Which side chains suit the helix-and-loop face of a receiver domain? A mutation-by-mutation walkthrough

Target, a response regulator receiver domain protein from Bacteriovorax sp. BSW11_IV (possibly one domain of a longer chain): MRQGPALMKKIYFIERDRFLREFYEGFGKKYGVECYTDDSGIESTYIIKDMAPDVISLDVKTAIEVGLDEMMNVLNEEVISQIPVVLIQNPDEDLPEVLAKRAKKVLVRPLAIERLIDDLLE
Starting binder, a 69-residue minibinder: QKKIDPKRVLRELEKRMGKEEFDKAVKRQNLKFDFTNEDHFVLFIQVMFPGEDEEEVPEKLLIFLERLQ

The two are predicted to dock like this:
Amino acid sequence: MRQGPALMKKIYFIERDRFLREFYEGFGKKYGVECYTDDSGIESTYIIKDMAPDVISLDVKTAIEVGLDEMMNVLNEEVISQIPVVLIQNPDEDLPEVLAKRAKKVLVRPLAIERLIDDLLE
Amino acid sequence: QKKIDPKRVLRELEKRMGKEEFDKAVKRQNLKFDFTNEDHFVLFIQVMFPGEDEEEVPEKLLIFLERLQ
Repeated sequence: MRQGPALMKKIYFIERDRFLREFYEGFGKKYGVECYTDDSGIESTYIIKDMAPDVISLDVKTAIEVGLDEMMNVLNEEVISQIPVVLIQNPDEDLPEVLAKRAKKVLVRPLAIERLIDDLLE
Repeated sequence: QKKIDPKRVLRELEKRMGKEEFDKAVKRQNLKFDFTNEDHFVLFIQVMFPGEDEEEVPEKLLIFLERLQ
């Protein structure tokens, strides 16, 4: 039943939707998880590396709107490339192959709040 | 932890918005989280408005939804 040594899990959300970013911030407070939200991920390599998140949660629509080349430059940066990526997509959304190859897992909306920590970190 | 009655919160929200606007707002957000699941809705409220009195939740939720527009 015991978690490992009292290490706080850290999640970096890349998400353009303001409703979801506000939810993720409250989510972190409620469950004792350090959450950072970013509406683009672009030019955020310093922040991501400084935080050293356990996982990057990437909204697929956000990645496409920002630009896949620019997004992949961030995700494949030498240090950041070691961080697992979980993609979040809408049900009928096409999944670009470059994102699928980089990610360990894909979650499809609507998301189950009670499962979100497990879905992101396991 | 204070228990929230999701049916009462949703009825009060509907009364304040009117049925048409309430249905539109719920449909828009159901693509993200399934609000028809009452346990799921309670979790959402607890995340967004922790520790708030149940009677204050409908107004706070209304304000939140209006700011998203």

The structures and binding verdicts here all came out of structure prediction; nobody measured them. Whether any of these designs really binds is unknown.

The site has two parts. One is a helical stretch of the target from Arg18 to Tyr31, where Phe19, Leu20, Phe23 and Phe27 offer greasy surface and Glu22, Lys29 and Lys30 add charge. The other is the loop from Arg109 to Ala112, running into Ile113 and Glu114. In the starting model, the binder's Phe33, Phe44, Val47, Met48 and Phe64 covered much of the target's Phe19 and Phe23 region. Binder Lys32 paired its charge with the target's Asp17 and made a backbone-to-backbone hydrogen bond with Leu111, while binder Arg67 paired with the target's Glu22. Each step below was tried on the running best at that point.

1. The mutation was leucine in place of Gln29, on the binder's second helix. With it, the binder may well bind the target more avidly, according to the prediction, so it became the running best. Gln29 had rested against the target's Phe19, whereas Leu29 had no steady contact of its own. The gains were elsewhere: binder Asp34 formed a backbone-to-backbone hydrogen bond with the target's Leu111, and binder Phe44 reached Ile113. Those may account for the improvement, though the contacts don't show how residue 29 brought them about.

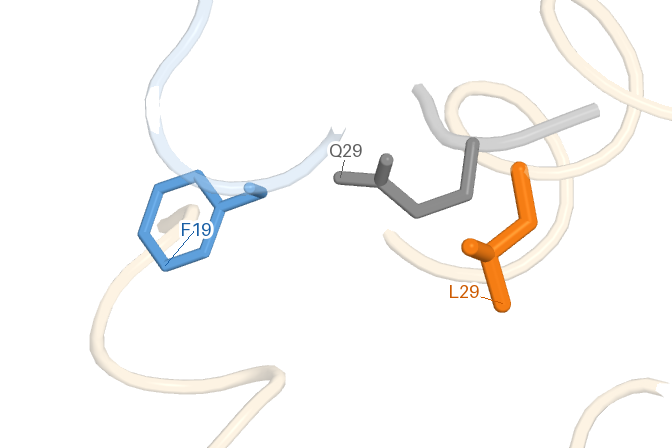
Leucine in place of Gln29 on the binder, with the old side chain in gray, the new one in orange and the target's Phe19 in blue. Here and below, any dashes link polar atoms that lie close in one sampled model; the discussion ignores those that don't recur across predictions.

2. Two mutations came together: leucine in place of Met48 (third helix) and tyrosine in place of Phe64 (fourth helix). The double variant was predicted likely to bind the target far less avidly than the running best, and it was dropped. Met48 had sat against the target's Phe23, and Phe64 against Phe19. The variant's modelled placement was too uncertain to read new contacts from. Tyrosine's added polarity may have suited the greasy surroundings poorly, but the pair can't be separated here.

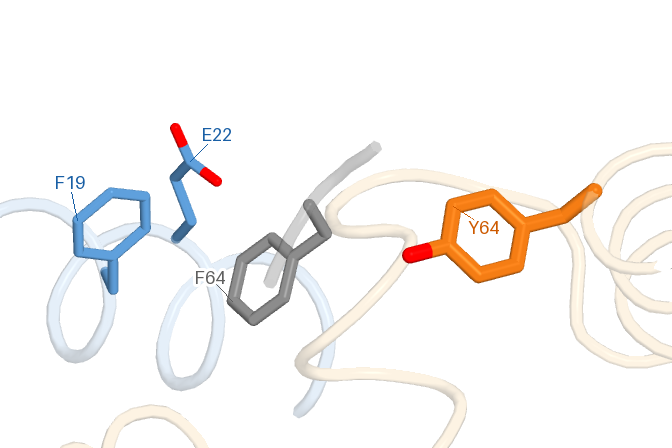
Tyrosine in place of Phe64, laid onto the earlier design's pose, near the target's Phe19 and Glu22.

3. This step put tyrosine in place of both Phe33, in the loop after helix two, and Phe64. Predicted affinity class: compromised, so the running best stayed. The contacts looked the same before and after: residue 33 touched the target's Leu20, Phe23 and Ile113, and residue 64 touched Phe19. Contacts alone therefore don't explain the drop. One plausible reason is the cost of placing polar hydroxyls beside nonpolar side chains, at either position or both.

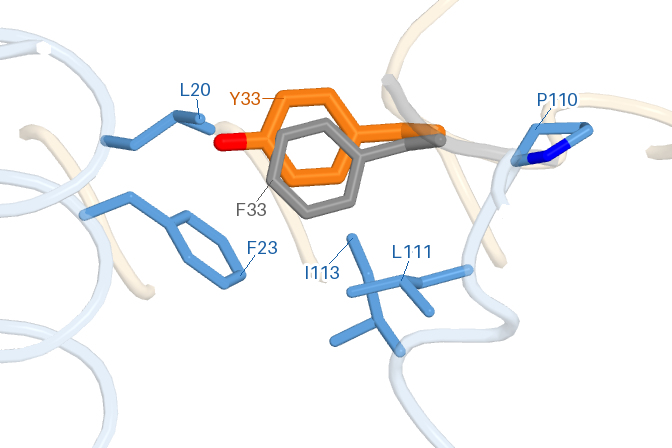
Tyrosine in place of Phe33, with the target's Leu20, Phe23, Pro110, Leu111 and Ile113.

4. Valine replaced Phe44, on the binder's third helix. Per the model, binding moved sharply downward relative to the running best, and the mutation was not kept. Phe44 had bridged the target's Phe23 and Ile113, linking the helical part of the site to the far end of the loop. No dependable pose came back for the valine version, so its contacts are unknown. Since this was a single change, the loss belongs to it; valine is much smaller and has no ring, which probably left too little to fill the same space.

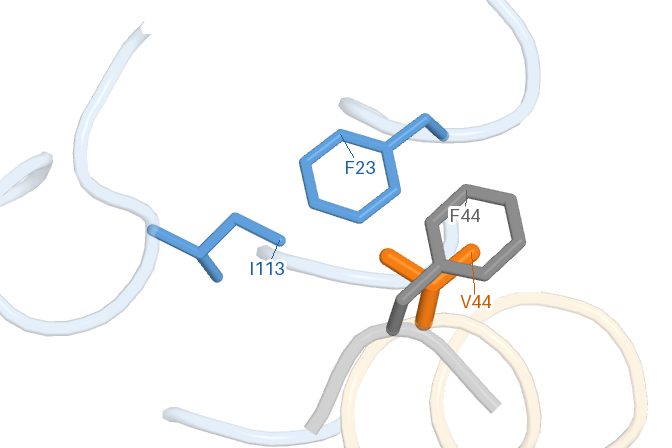
Valine in place of Phe44, with the target's Phe23 and Ile113.

5. Tryptophan went in for Leu31 and methionine for Asp34. Predicted affinity after the pair: reduced, so neither was carried forward. Leu31 had only grazed the target's Arg109 and Pro110, and Trp31 found no steady contact. Met34 still lay on Pro110 but lost the backbone hydrogen bond with Leu111. Binder Phe33 and Phe44 also let go of Ile113, and Leu43 of Glu114. Tryptophan's bulk may have disturbed the fit, though methionine could equally be involved.

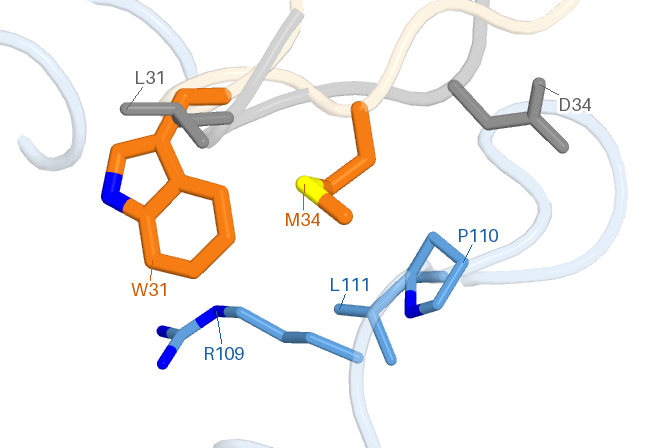
Tryptophan in place of Leu31 and methionine in place of Asp34, the old binder laid onto the new pose, with the target's Arg109, Pro110 and Leu111.

6. Glutamine took the place of Leu31. With this mutation, the binder may well bind the target more avidly, the model suggested, and it became the running best. Gln31 still only skimmed the target's Arg109 and Pro110, while two contacts vanished elsewhere: binder Asp34 with Pro110, and binder Gln46 with Lys30. The contacts don't explain the gain. Perhaps a polar side chain is simply more at ease than a greasy one where so little of the target covers it.

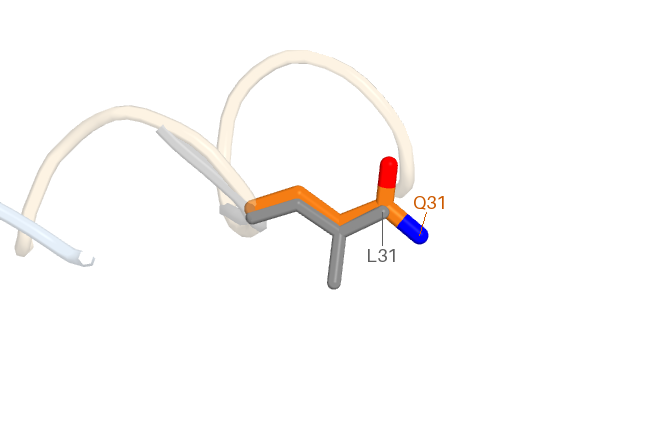
Glutamine in place of Leu31 on the binder; no target residue is close enough to be drawn.

7. Isoleucine replaced Asp34, and alanine replaced Phe64. The double variant was predicted likely to bind the target far more avidly than the running best, and it took over that role. Ile34 lay against the target's Pro110, Leu111 and Ala112 and kept the backbone hydrogen bond with Leu111. Ala64 still touched Phe19 but gave up Glu22. Binder Gln46 regained Lys30, Met48 reached Phe19, and Arg67 lay along Arg18. A greasy side chain against that nonpolar loop is a likely contributor, but the share due to alanine is unknown.

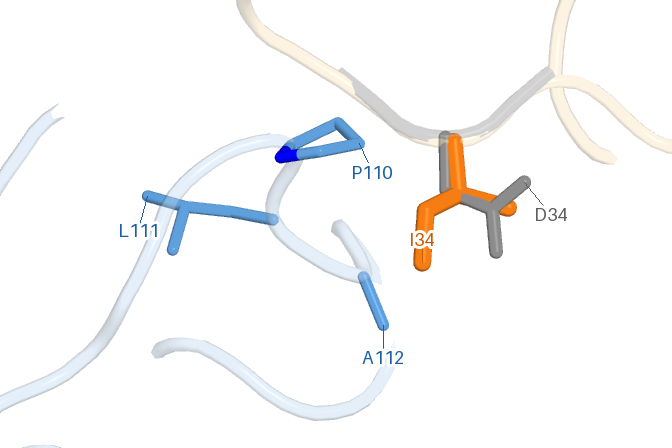
Isoleucine in place of Asp34, with the target's Pro110, Leu111 and Ala112.

8. Tyrosine went in for Phe44 and glutamate for Gln69, near the binder's end. Predicted affinity class: severely compromised, and the running best stood. Tyr44 kept all of Phe44's contacts, with the target's Phe19, Phe23 and Ile113. Glu69 sat near the target's Asp17, which Gln69 had only brushed, and binder Met48 lost Phe19. Repulsion between two negative charges may have hurt, as may a hydroxyl in a greasy pocket; the step can't say which mattered more.

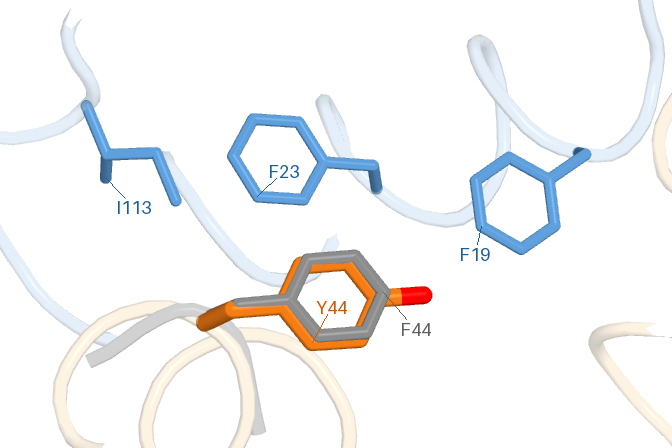
Tyrosine in place of Phe44, with the target's Phe19, Phe23 and Ile113.

9. Leucine replaced Lys32, on the second helix. Per the model, binding relative to the running best moved neither up nor down, so the lysine stayed. By now Lys32 touched the target's Leu20 and sat near the like-charged Arg109. Leu32 kept Leu20, added Phe19 and was free of that charge clash. The backbone hydrogen bond with Leu111 survived, since it doesn't depend on the side chain, and that may be why the swap mattered so little.

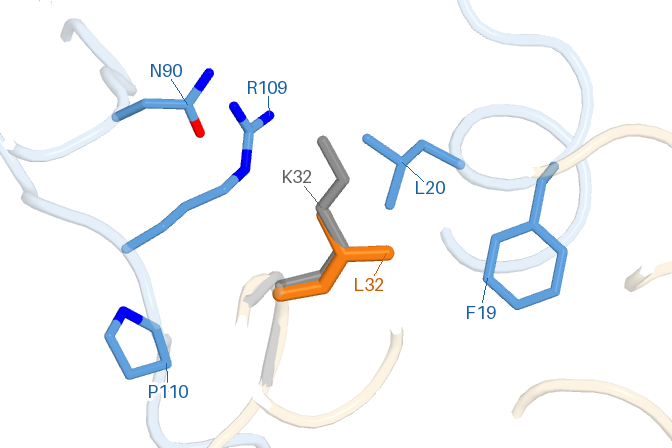
Leucine in place of Lys32, with the target's Phe19, Leu20, Asn90, Arg109 and Pro110.

10. Isoleucine replaced Val47 on helix three, and phenylalanine replaced Arg67 on helix four. Predicted affinity for the target after the pair: improved, making this the running best. Val47 had covered the target's Phe23, Gly26, Phe27 and Lys30; Ile47 kept all four and added Tyr31. Phe67 still lay on Arg18 but gave up Arg67's salt bridge with Glu22, along with its closeness to a like charge. Binder Phe35 gained Ile113 and Leu61 gained Phe19, while Gln46 lost Lys30. Isoleucine's slightly larger greasy surface plausibly helped, but the two mutations weren't separated.

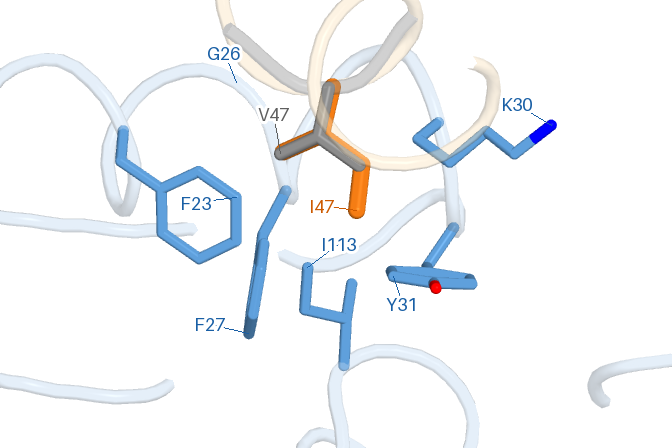
Isoleucine in place of Val47, with the target's Phe23, Gly26, Phe27, Lys30, Tyr31 and Ile113.

11. Leucine in place of Lys32 was tried again, now on the newer background. With it, the binder may well bind the target just as before, by the model's estimate, and lysine was retained. Leu32 again touched the target's Phe19 and Leu20 and kept the backbone bond with Leu111, while binder Leu61 lost Phe19. The side chain's charge seems to count for little here, in either background.

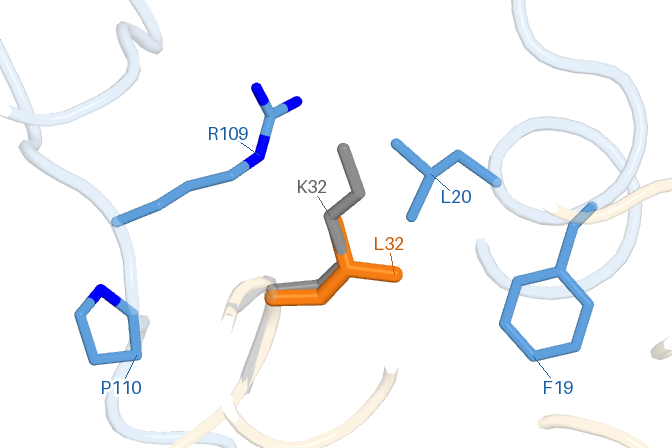
Leucine in place of Lys32 on the newer background, with the target's Phe19, Leu20, Arg109 and Pro110.

12. Phenylalanine replaced Lys60, on the fourth helix. The variant was predicted likely to bind the target far less avidly than the running best, so it was set aside. Neither side chain had a steady contact with the target. Around them, binder Leu43 gained Lys30 and Phe67 gained Phe19, but Phe35 lost Ile113, Ile47 lost Tyr31 and Pro50 lost Lys29. The harm looks indirect, and the contacts don't reveal its cause; trading a charged side chain for a greasy one away from the target may have upset the binder itself.

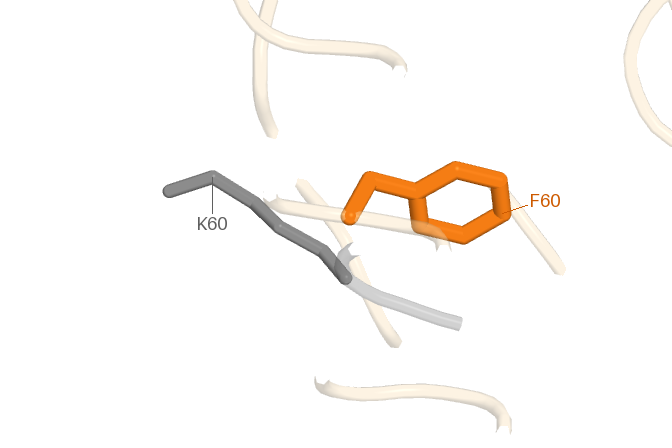
Phenylalanine in place of Lys60, the old binder laid onto the new pose; no target residue is close enough to be drawn.

13. Alanine replaced Phe33 and glutamate replaced Ile47. Predicted affinity class: severely compromised, and both were discarded. Phe33 had covered the target's Leu20, Phe23 and Ile113; Ile47 had covered Phe23, Gly26, Phe27, Lys30 and Tyr31. The model gave no reliable placement for the variant. Glutamate could in principle attract Lys30, but most of its neighbors would be greasy or aromatic, and alanine fills far less space than phenylalanine. Either could have done the damage.

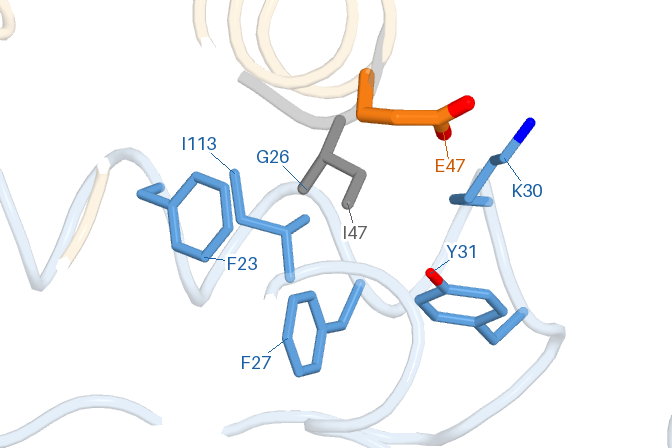
Glutamate in place of Ile47, laid onto the earlier design's pose, near the target's Phe23, Gly26, Phe27, Lys30, Tyr31 and Ile113.

14. Aspartate replaced Gln46, on the third helix. Per the model, binding stayed level with the running best, and glutamine was kept. Gln46 had hydrogen-bonded to the target's Lys30; Asp46 merely skimmed it, despite the opposite charge. That hydrogen bond seems to contribute little, perhaps because the greasy contacts nearby do most of the work.

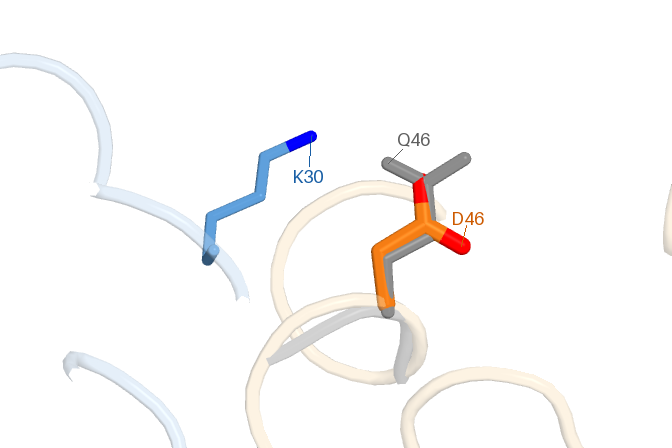
Aspartate in place of Gln46, with the target's Lys30.

15. Arginine replaced Ile34, in the loop. Predicted affinity for the target after the mutation: essentially unchanged, so isoleucine stayed. Arg34 held on to the target's Pro110 and Ala112 and to the backbone hydrogen bond with Leu111, but no longer covered the Leu111 side of the contact. Binder His40 gained a hydrogen bond to Glu114 and lay against it, which may have offset the loss.

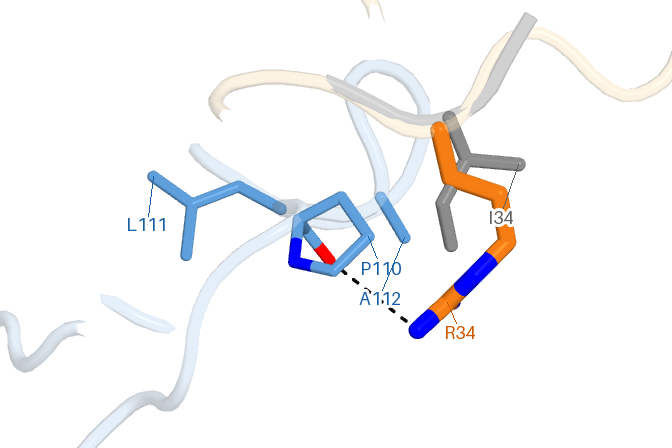
Arginine in place of Ile34, with the target's Pro110, Leu111 and Ala112.

16. Isoleucine replaced Phe44 and valine replaced Ile47. With the pair, the binder may well bind the target less avidly, the prediction said, and the running best held. Ile44 kept the target's Ile113 but lost Phe19 and Phe23; Val47 lost only Tyr31. Binder Lys32 gained Arg109, while Phe35 lost Ile113, Leu43 lost Glu114 and Gln46 lost its hydrogen bond to Lys30. Less greasy surface at both positions fits the decline, without showing how it divides.

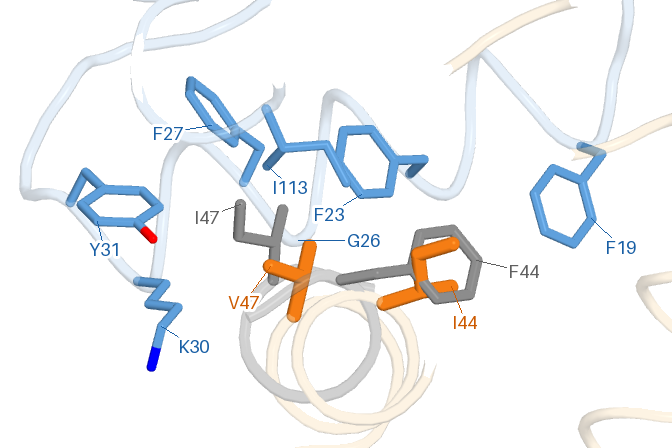
Valine in place of Ile47 and isoleucine in place of Phe44, with the target's Phe19, Phe23, Gly26, Phe27, Lys30, Tyr31 and Ile113.

17. Glutamine replaced Glu56, on the fourth helix. The variant was predicted likely to bind the target about as well as the running best, and glutamate stayed. Neither side chain had a steady contact with the target, so removing that negative charge would be expected to change little.

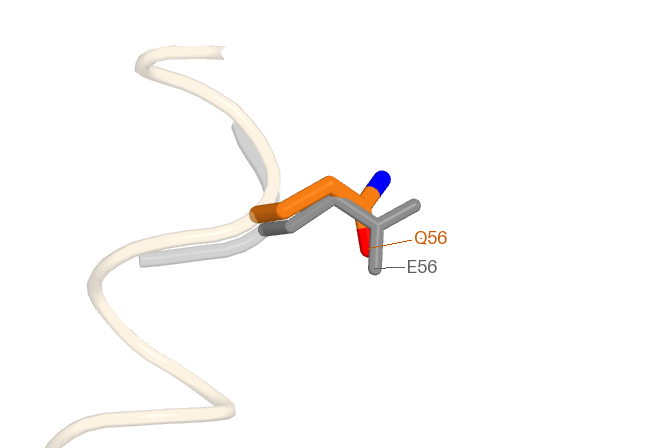
Glutamine in place of Glu56 on the binder; no target residue is close enough to be drawn.

The overall best was the design from step 10, predicted to bind far better than the start. It carries Leu29, Gln31, Ile34, Ile47, Ala64 and Phe67.

Final binder: QKKIDPKRVLRELEKRMGKEEFDKAVKRLNQKFIFTNEDHFVLFIQIMFPGEDEEEVPEKLLIALEFLQ

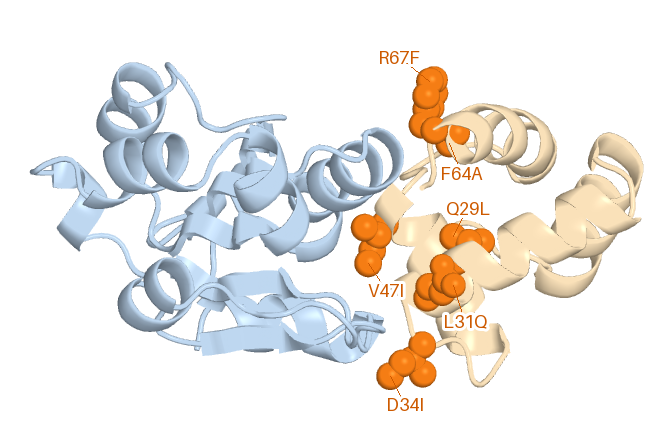
The whole final complex, target in pale blue and binder in pale orange, with the side chains that differ from the start as orange spheres.

So what does this target want? The predictions favor a greasy core on the binder's third helix. Position 44 has the clearest case: phenylalanine spans the target's Phe19, Phe23 and Ile113, valine alone was sharply worse, and tyrosine and isoleucine each sat in a losing pair. Position 47 appears to want a branched, greasy side chain against Phe23, Phe27 and Tyr31, with isoleucine favored over valine and glutamate best avoided, though every test there was paired. Keep phenylalanine at 33 too, with the same caution.

At the loop, the backbone hydrogen bonds from positions 32 and 34 to Leu111 look worth preserving. Side chains there have some freedom: lysine and leucine were equivalent at 32, as were isoleucine and arginine at 34. Isoleucine arrived at 34 in a strongly favored pair with alanine at 64, a position where both pairs containing tyrosine lost.

At the edges, leucine at 29 and glutamine at 31 were each favored on their own. Phenylalanine at 67 came in with a favored pair, so its own value is unproven. Avoid phenylalanine at 60, even though that residue doesn't touch the target, and be wary of a negative charge at 69 near Asp17. Positions 46 and 56 tolerated the changes tried, which makes them reasonable places to adjust other properties.